Biochemist: What is the target, and what design do we start from?

Structural biologist: The target is a DUF3024 domain-containing protein from Amycolatopsis: MAIPELALRQIERWCAQRVPEHLRDRLRVECRVRDGVVTIVELRTDDDSEQGIAQLRFDEFGIWSMLRSDGRGGWLADPDAPVASTPPPLLSEI

The binder is a nanobody, numbered sequentially along its chain: QVQLVESGGGLVQVGGSLRLSCVVSGSIGSLNIIGWYRQAPGKRREMVADILSERSIFYAGSVKGRFTISRDNAKKTSYLQMNNVKPEDTGVYYCRLDDDDDYWGQGTQVTVSS

Folding the sequences together gives this model.
């Protein structure tokens, strides 16, 4: 199911607001969109490294859920994370 | 509503060490940058260190190798370990939480004496 445009803009705005202006040439938080999955990444521009932070997944019923990075390139379910019809409740838990 | 309280400032001799703490209270569930800034009399407030995660830590050139920033999310606390201090490190040290709004503590004085 395709991600709603409003939801994607909410995620993108949240990502853009994570890093203050003075660090934006050295660090960014960005989202990568693929097939109903939004992967939020930490991008270190001074050494070109990228690390996953969380994945937000939009299912066939219009429900968002979240996985957290395990710090090693993998993803873990978080049974305490909310499910919601919009991104902000999940974004507030990252 | 977020509040930040710095502690650990004081008088320290050149070459000595001092550890500052910043306790954050209130609701913080979003990914945020915690920073330490300092201001000497008559100068602008300047960045000292920023931390997003243990893998994303940034220092001003003047303190790199001497200061270490860390955070303990369970305690909602950031630490600034100041080693081999110099007279130019004298100033009021503030912690900052960069959320939707900028939050600042009231500051803790560090004075480096020879």
């Amino acid at each position: 199911m395709a991600i709603p445009e409003l939801a994607l803009r909410q995620i993108e705005r949240w990502c853009a607001q994570r890093v203050p202006e003075h660090l934006r040439d050295r660090l960014r938080v960005e989202c990568r969109v693929r097939d109903g999955v939004v992967t939020i990444v930490e991008l270190r521009t001074d050494d070109d490294s990228e690390q996953g932070i969380a994945q937000l997944r939009f299912d066939e019923f219009g429900i968002w859920s979240m996985l957290r990075s395990d710090g090693r390139g993998g993803w873990l379910a978080d049974p305490d994370a909310p499910v919601a019809s919009t991104p902000p409740p999940l974004l507030s838990e990252i | 509503q977020v509040q930040l309280v710095e502690s650990g400032g004081g008088l320290v001799q050149v070459g000595g060490s001092l550890r500052l703490s910043c306790v954050v209270s209130g609701s913080i569930g979003s990914l945020n940058i915690i920073g330490w800034y300092r201001q000497a009399p008559g100068k602008r407030r300047e960045m000292v260190a920023d931390i997003l995660s243990e893998r994303s830590i940034f220092y001003a050139g003047s303190v790199k190798g001497r200061f270490t920033i860390s955070r303990d999310n369970a305690k909602k606390t950031s630490y600034l370990q100041m080693n081999n201090v110099k007279p130019e490190d004298t100033g009021v040290y503030y912690c900052r939480l960069d959320d939707d709004d900028d939050y600042w503590g009231q500051g803790t004085q560090v004075t480096v004496s020879s």

All structures and changes in binding here come from computation, not measurement.

Biochemist: How does it sit?

Structural biologist: In CDR1, L31 lies against the target's W14, R18, I53 and I94, and I33 against its P20 and L23. In CDR2, L52 meets the target's L27 and E42, while F58 spans its L23, R26, L27 and R44. The binder's Y37 and D50 hydrogen-bond to target H22, and CDR3's D99 and D100 form salt bridges with target R18. This is our initial working design.

Biochemist: Is G29->S/L31->I a stronger binder than the working design?

Structural biologist: No, it is predicted to be weaker. Both mutations are in CDR1, where G29 grazes the target's S92 and I94 and L31 fills a largely hydrophobic patch. The mutant cannot be placed reliably, so its contacts offer no explanation.

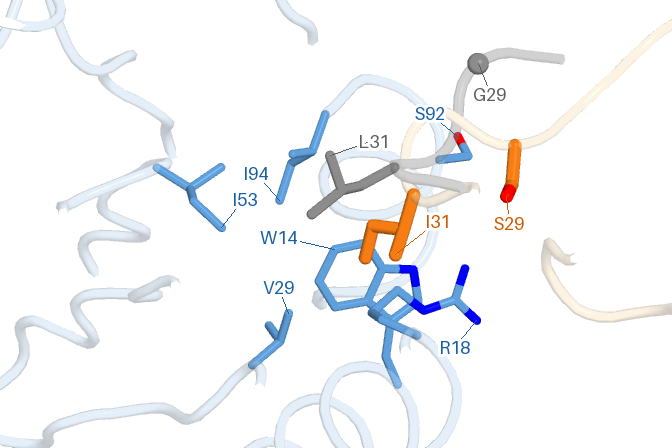
G29->S/L31->I overlaid on the earlier pose near target W14, R18, I53, S92 and I94, with old side chains gray, new ones orange and target residues blue. These views use one predicted model apiece and draw its polar contacts as dashes; a bond that most other predictions lack is treated as absent in the text.

Biochemist: Imagine only L52->F/Y59->L differs. How would affinity compare?

Structural biologist: Predicted affinity is roughly unchanged. F52 keeps leucine's contacts with target L27 and E42 and adds V29, so there seems to be room for a ring. Neither residue at 59 touches the target steadily, and binder D99 loses its salt bridge. The working design stays.

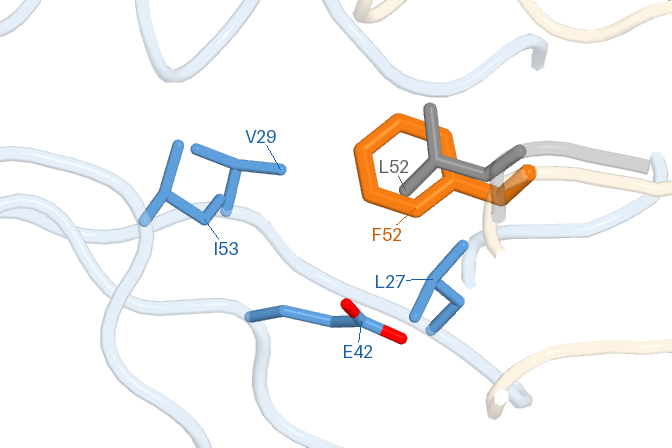
L52->F beside target L27, V29, E42 and I53.

Biochemist: Is L31->V an improvement or a regression?

Structural biologist: A predicted regression. Valine is shorter than leucine and branches next to the backbone, so it may reach less of the patch around target W14 and I53. That is tentative, since no dependable pose emerges.

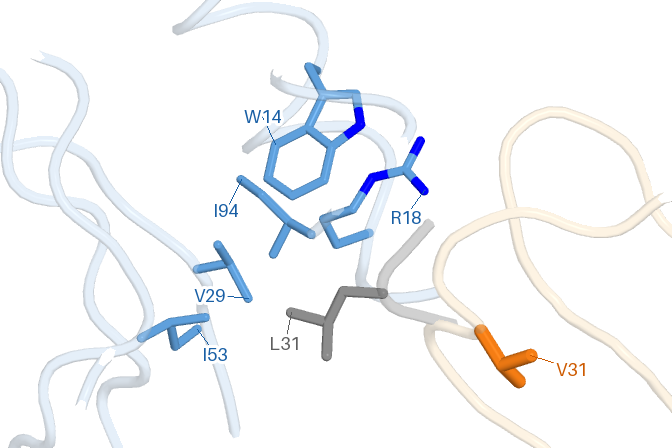
L31->V overlaid on the earlier pose near target W14, R18, I53 and I94.

Biochemist: How does L31->Y/E54->T bind in comparison?

Structural biologist: Far more tightly, by prediction, and it becomes the working design. Y31 retains leucine's contacts with target I53 and I94, trades W14 and R18 for V29 and E42, hydrogen-bonds to E42, and pairs its backbone with I94. In CDR2, E54 has no steady partner, whereas T54 hydrogen-bonds to target E42 and, through backbone, to Q51. Hydroxyls suit a carboxylate, and removing a nearby negative charge may help too, but this mutant cannot divide the credit.

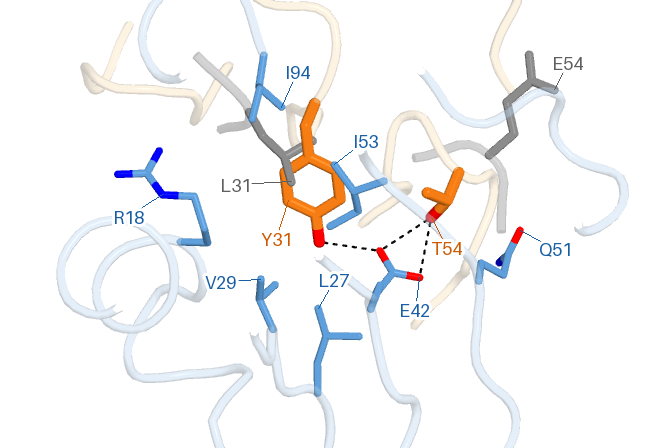
L31->Y/E54->T among target V29, E42, Q51, I53 and I94.

Biochemist: Does G29->V/D100->F bind more tightly or more loosely?

Structural biologist: More loosely, the prediction says. V29 rests against target S92, where glycine only brushes I94. F100 gives up the salt bridge to target R18 and hardly reaches it or Q17. Valine may constrain CDR1, or the ring may be poorly suited to polar neighbours; the two cannot be separated.

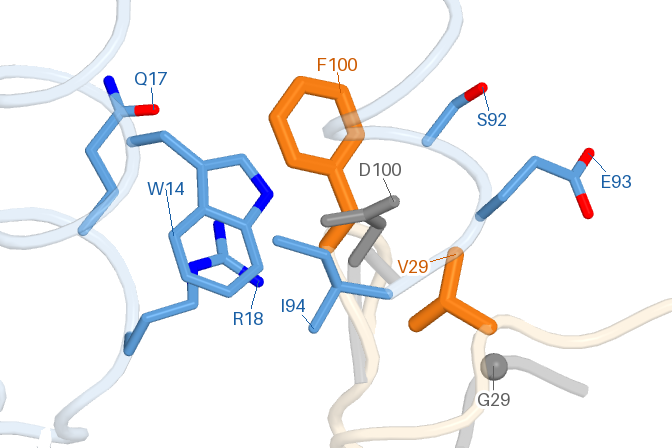
G29->V/D100->F near target Q17, R18, S92 and I94.

Biochemist: Is F58->Q a stronger binder?

Structural biologist: No, it is predicted to be far weaker. The CDR2 phenylalanine covers the target's L23, L27, R26 and R44, and leucines and arginine stems make good partners for a ring. Polar, flexible glutamine probably cannot replace that surface, though the mutant's placement is too uncertain to tell.

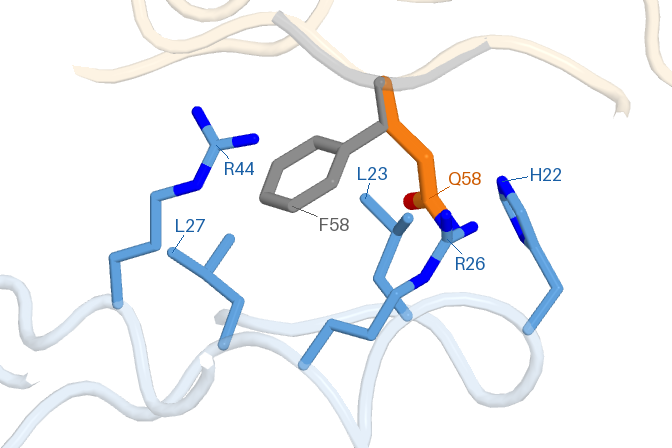
F58->Q overlaid on the earlier pose near target L23, R26, L27 and R44.

Biochemist: Suppose the only difference is D98->H. What happens to affinity?

Structural biologist: Computed affinity is higher, so H98 joins the working design. The CDR3 aspartate only skims target P20. Histidine lies against that proline and hydrogen-bonds to the backbone of target Q17, while binder Y31 gains contact with target W14. A ring that can also donate a hydrogen bond seems well matched to this spot.

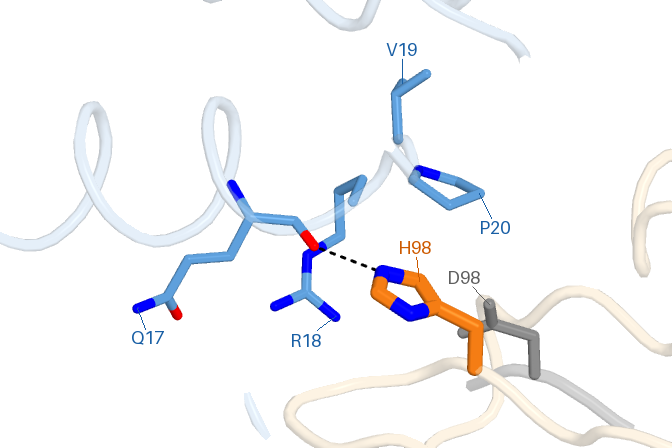
D98->H beside target Q17, R18, V19 and P20.

Biochemist: Is Y31->I/I57->A a step forward or back?

Structural biologist: A large step back in predicted binding. I31 makes the same contacts as the original leucine, losing tyrosine's reach to target V29 and its hydrogen bond to E42. A57 keeps the backbone hydrogen bond to target R44. That points toward position 31, although the alanine may contribute.

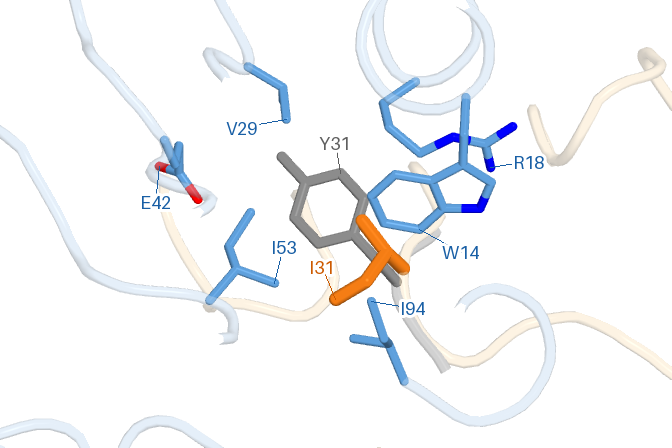
Y31->I among target W14, R18, V29, E42, I53 and I94.

Biochemist: Describe how I33->P binds by comparison.

Structural biologist: Much more weakly, as modelled. Proline touches target P20 just as isoleucine does, but the interface shifts. CDR1 gains backbone bonds to target S92 and I94, while binder Y37 and T54 lose their hydrogen bonds to target H22 and E42. Proline's constrained backbone may reshape the loop at its neighbours' expense.

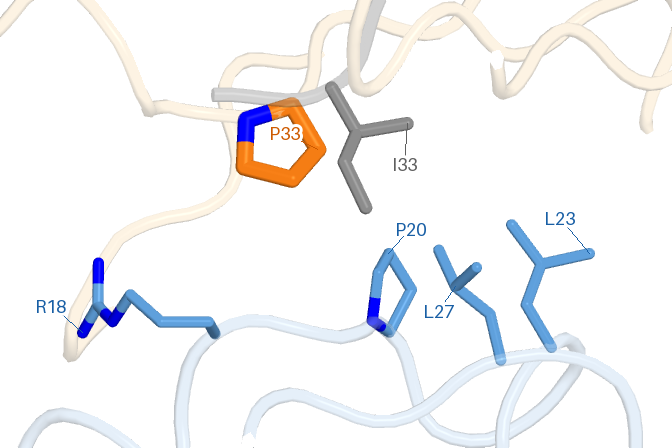
I33->P near target R18, P20, L23 and L27.

Biochemist: Is S56->Q tighter or looser?

Structural biologist: Neither; it is expected to bind about as well. In CDR2, serine hydrogen-bonds to target E42 and Q51, and the longer glutamine bonds to R44 instead. It looks like an even exchange of polar partners, and S56 stays.

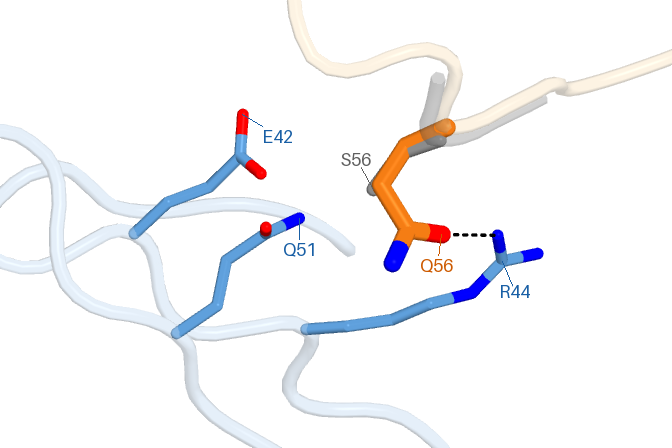
S56->Q beside target E42, R44 and Q51.

Biochemist: Does I57->W/R96->Y make a stronger binder?

Structural biologist: No, an equivalent one by prediction. W57 keeps the backbone bond to target R44, which needs no particular side chain. In CDR3, Y96 leans on target H22, where arginine only grazes it and P20. The extra contact brings no evident gain, and neither mutation is kept.

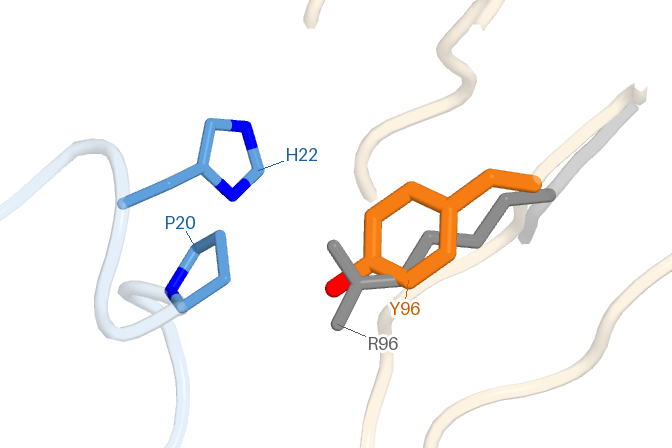
R96->Y beside target P20 and H22.

Biochemist: Picture I33->F alone. How would affinity compare?

Structural biologist: Predicted affinity is lower. Phenylalanine extends beyond target P20 to V19, L23 and L27, and binder H98 moves its hydrogen bond from the backbone of target Q17 to that of R18. The ring may crowd this site, since touching more residues does not mean fitting better.

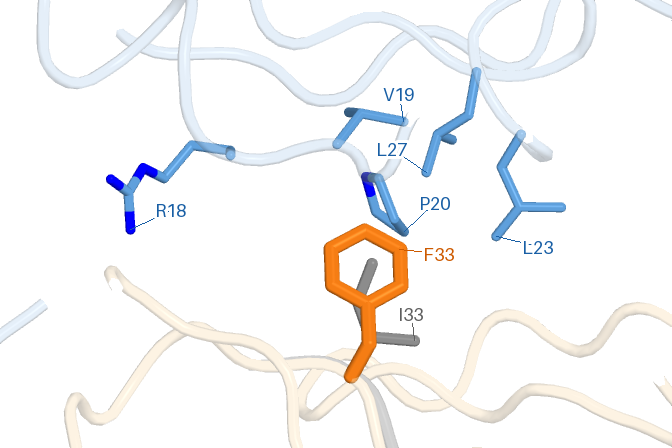
I33->F among target V19, P20, L23 and L27.

Biochemist: Is L52->M/I57->V an improvement or a regression?

Structural biologist: Neither; it is computed to be on par. Methionine touches target L27 and E42 as leucine does, and V57 preserves the backbone bond to target R44. Both positions seem tolerant of conservative swaps, and the working design is unchanged.

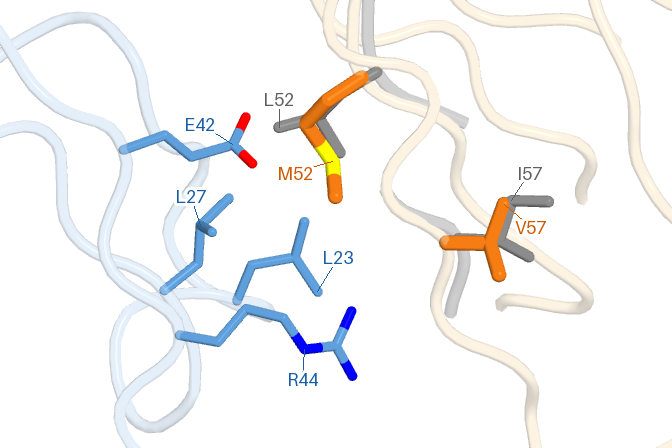
L52->M/I57->V near target L23, L27, E42 and R44.

Biochemist: How does T54->D bind relative to the working design?

Structural biologist: Far more weakly, in the prediction. Threonine hydrogen-bonds to target E42, whereas aspartate sets a negative charge beside it. D54 gains a salt bridge to target R44, but binder S56 and I57 lose their bonds to target E42 and R44. Repulsion probably outweighs the new bridge, consistent with the original glutamate finding no steady partner.

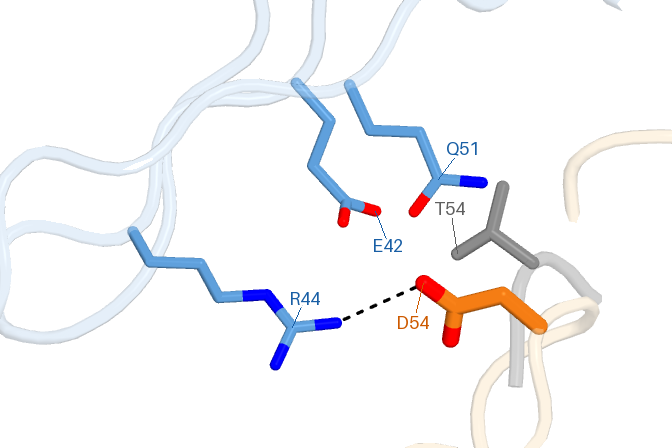
T54->D beside target E42, R44 and Q51.

Biochemist: Does Y59->D/D100->K hold the target more tightly or more loosely?

Structural biologist: More tightly, as predicted, and both mutations enter the working design. Y59 only brushes target R26, and D59 has no steady contact. K100 abandons the salt bridge with target R18 and lies along Q17, while binder S30 pairs its backbone with target E93 and I94. The contacts don't clearly explain the gain or assign it to either mutation, but that salt bridge appears dispensable.

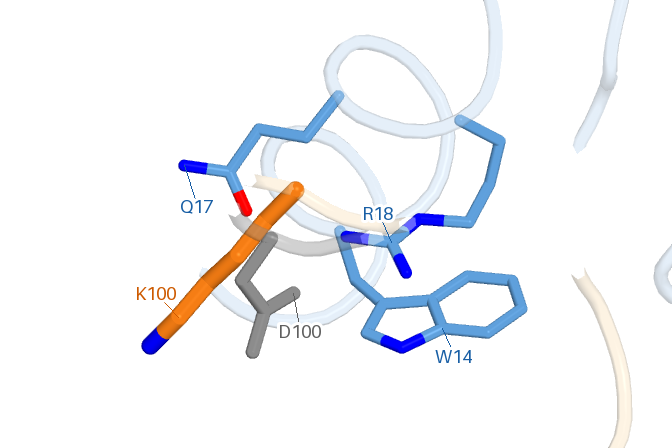
D100->K near target W14, Q17 and R18.

Biochemist: Is Y31->I by itself a stronger binder?

Structural biologist: No, the prediction is far weaker. Isoleucine touches target W14, R18, I53 and I94 but loses V29 and E42, and the backbone pairing of binder residues 30 and 31 with the target's C-terminus goes too. This isolates the tyrosine's importance, which probably lies in its reach and its hydroxyl.

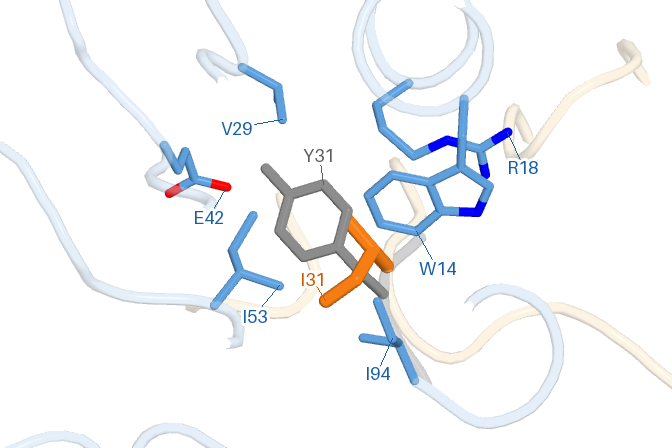
Y31->I among target W14, R18, V29, E42, I53 and I94.

Biochemist: With F58->N as the sole difference, how would affinity compare?

Structural biologist: Modelled affinity is much lower. Asparagine still touches target L23 and hydrogen-bonds to R26, but leaves L27 and R44, and binder Y37 loses its bond to target H22. As with glutamine, an amide seems a poor substitute for a broad nonpolar face.

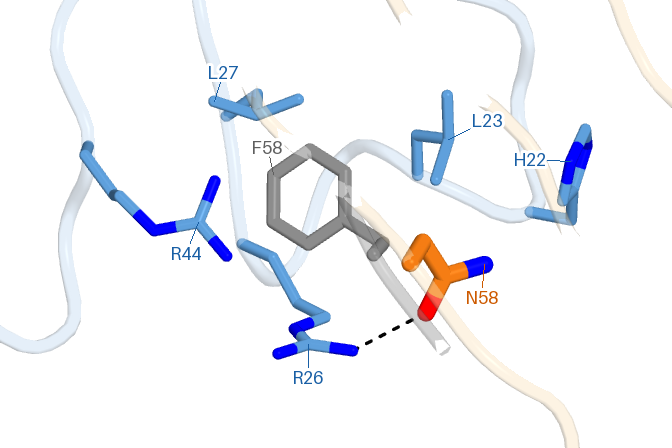
F58->N near target H22, L23, R26, L27 and R44.

Biochemist: Which design is best overall?

Structural biologist: The one carrying L31->Y/E54->T/Y59->D/D98->H/D100->K, predicted to bind far better than the start, with a confidently modelled interface: QVQLVESGGGLVQVGGSLRLSCVVSGSIGSYNIIGWYRQAPGKRREMVADILSTRSIFDAGSVKGRFTISRDNAKKTSYLQMNNVKPEDTGVYYCRLHDKDDYWGQGTQVTVSS

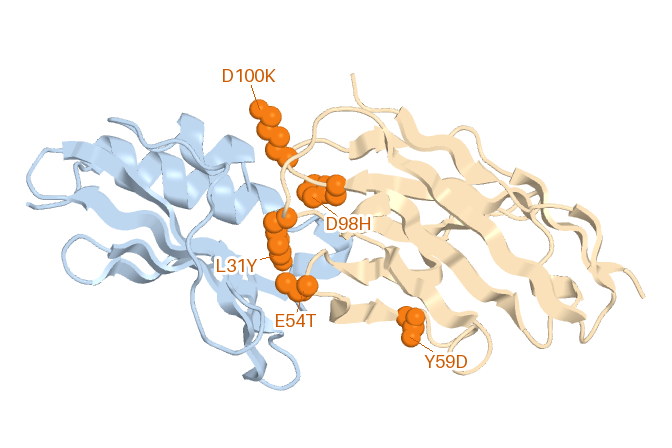
The final complex, with the target pale blue, the binder pale orange and side chains that differ from the start as orange spheres.

Biochemist: So what does this target want from a binder?

Structural biologist: The predictions favor tyrosine at binder position 31, reaching from a hydrophobic patch to the target's E42, and a neutral hydrogen-bonding threonine at 54 beside that same glutamate. They favor phenylalanine at 58 over the target's L23 and L27, isoleucine at 33 against its P20, and histidine at 98 between its P20 and Q17 backbone. Binder Y37 and D50 hold target H22 in the final model, though neither is varied. D59 and K100 are favored as a pair, while 52 accepts other hydrophobic residues, 56 another polar one, and 57 contributes through its backbone.

The predictions argue against aliphatic residues at 31, a negative charge at 54, amides at 58, and proline or a bulky ring at 33. An added contact or salt bridge seems worth little if it unsettles the interactions around it.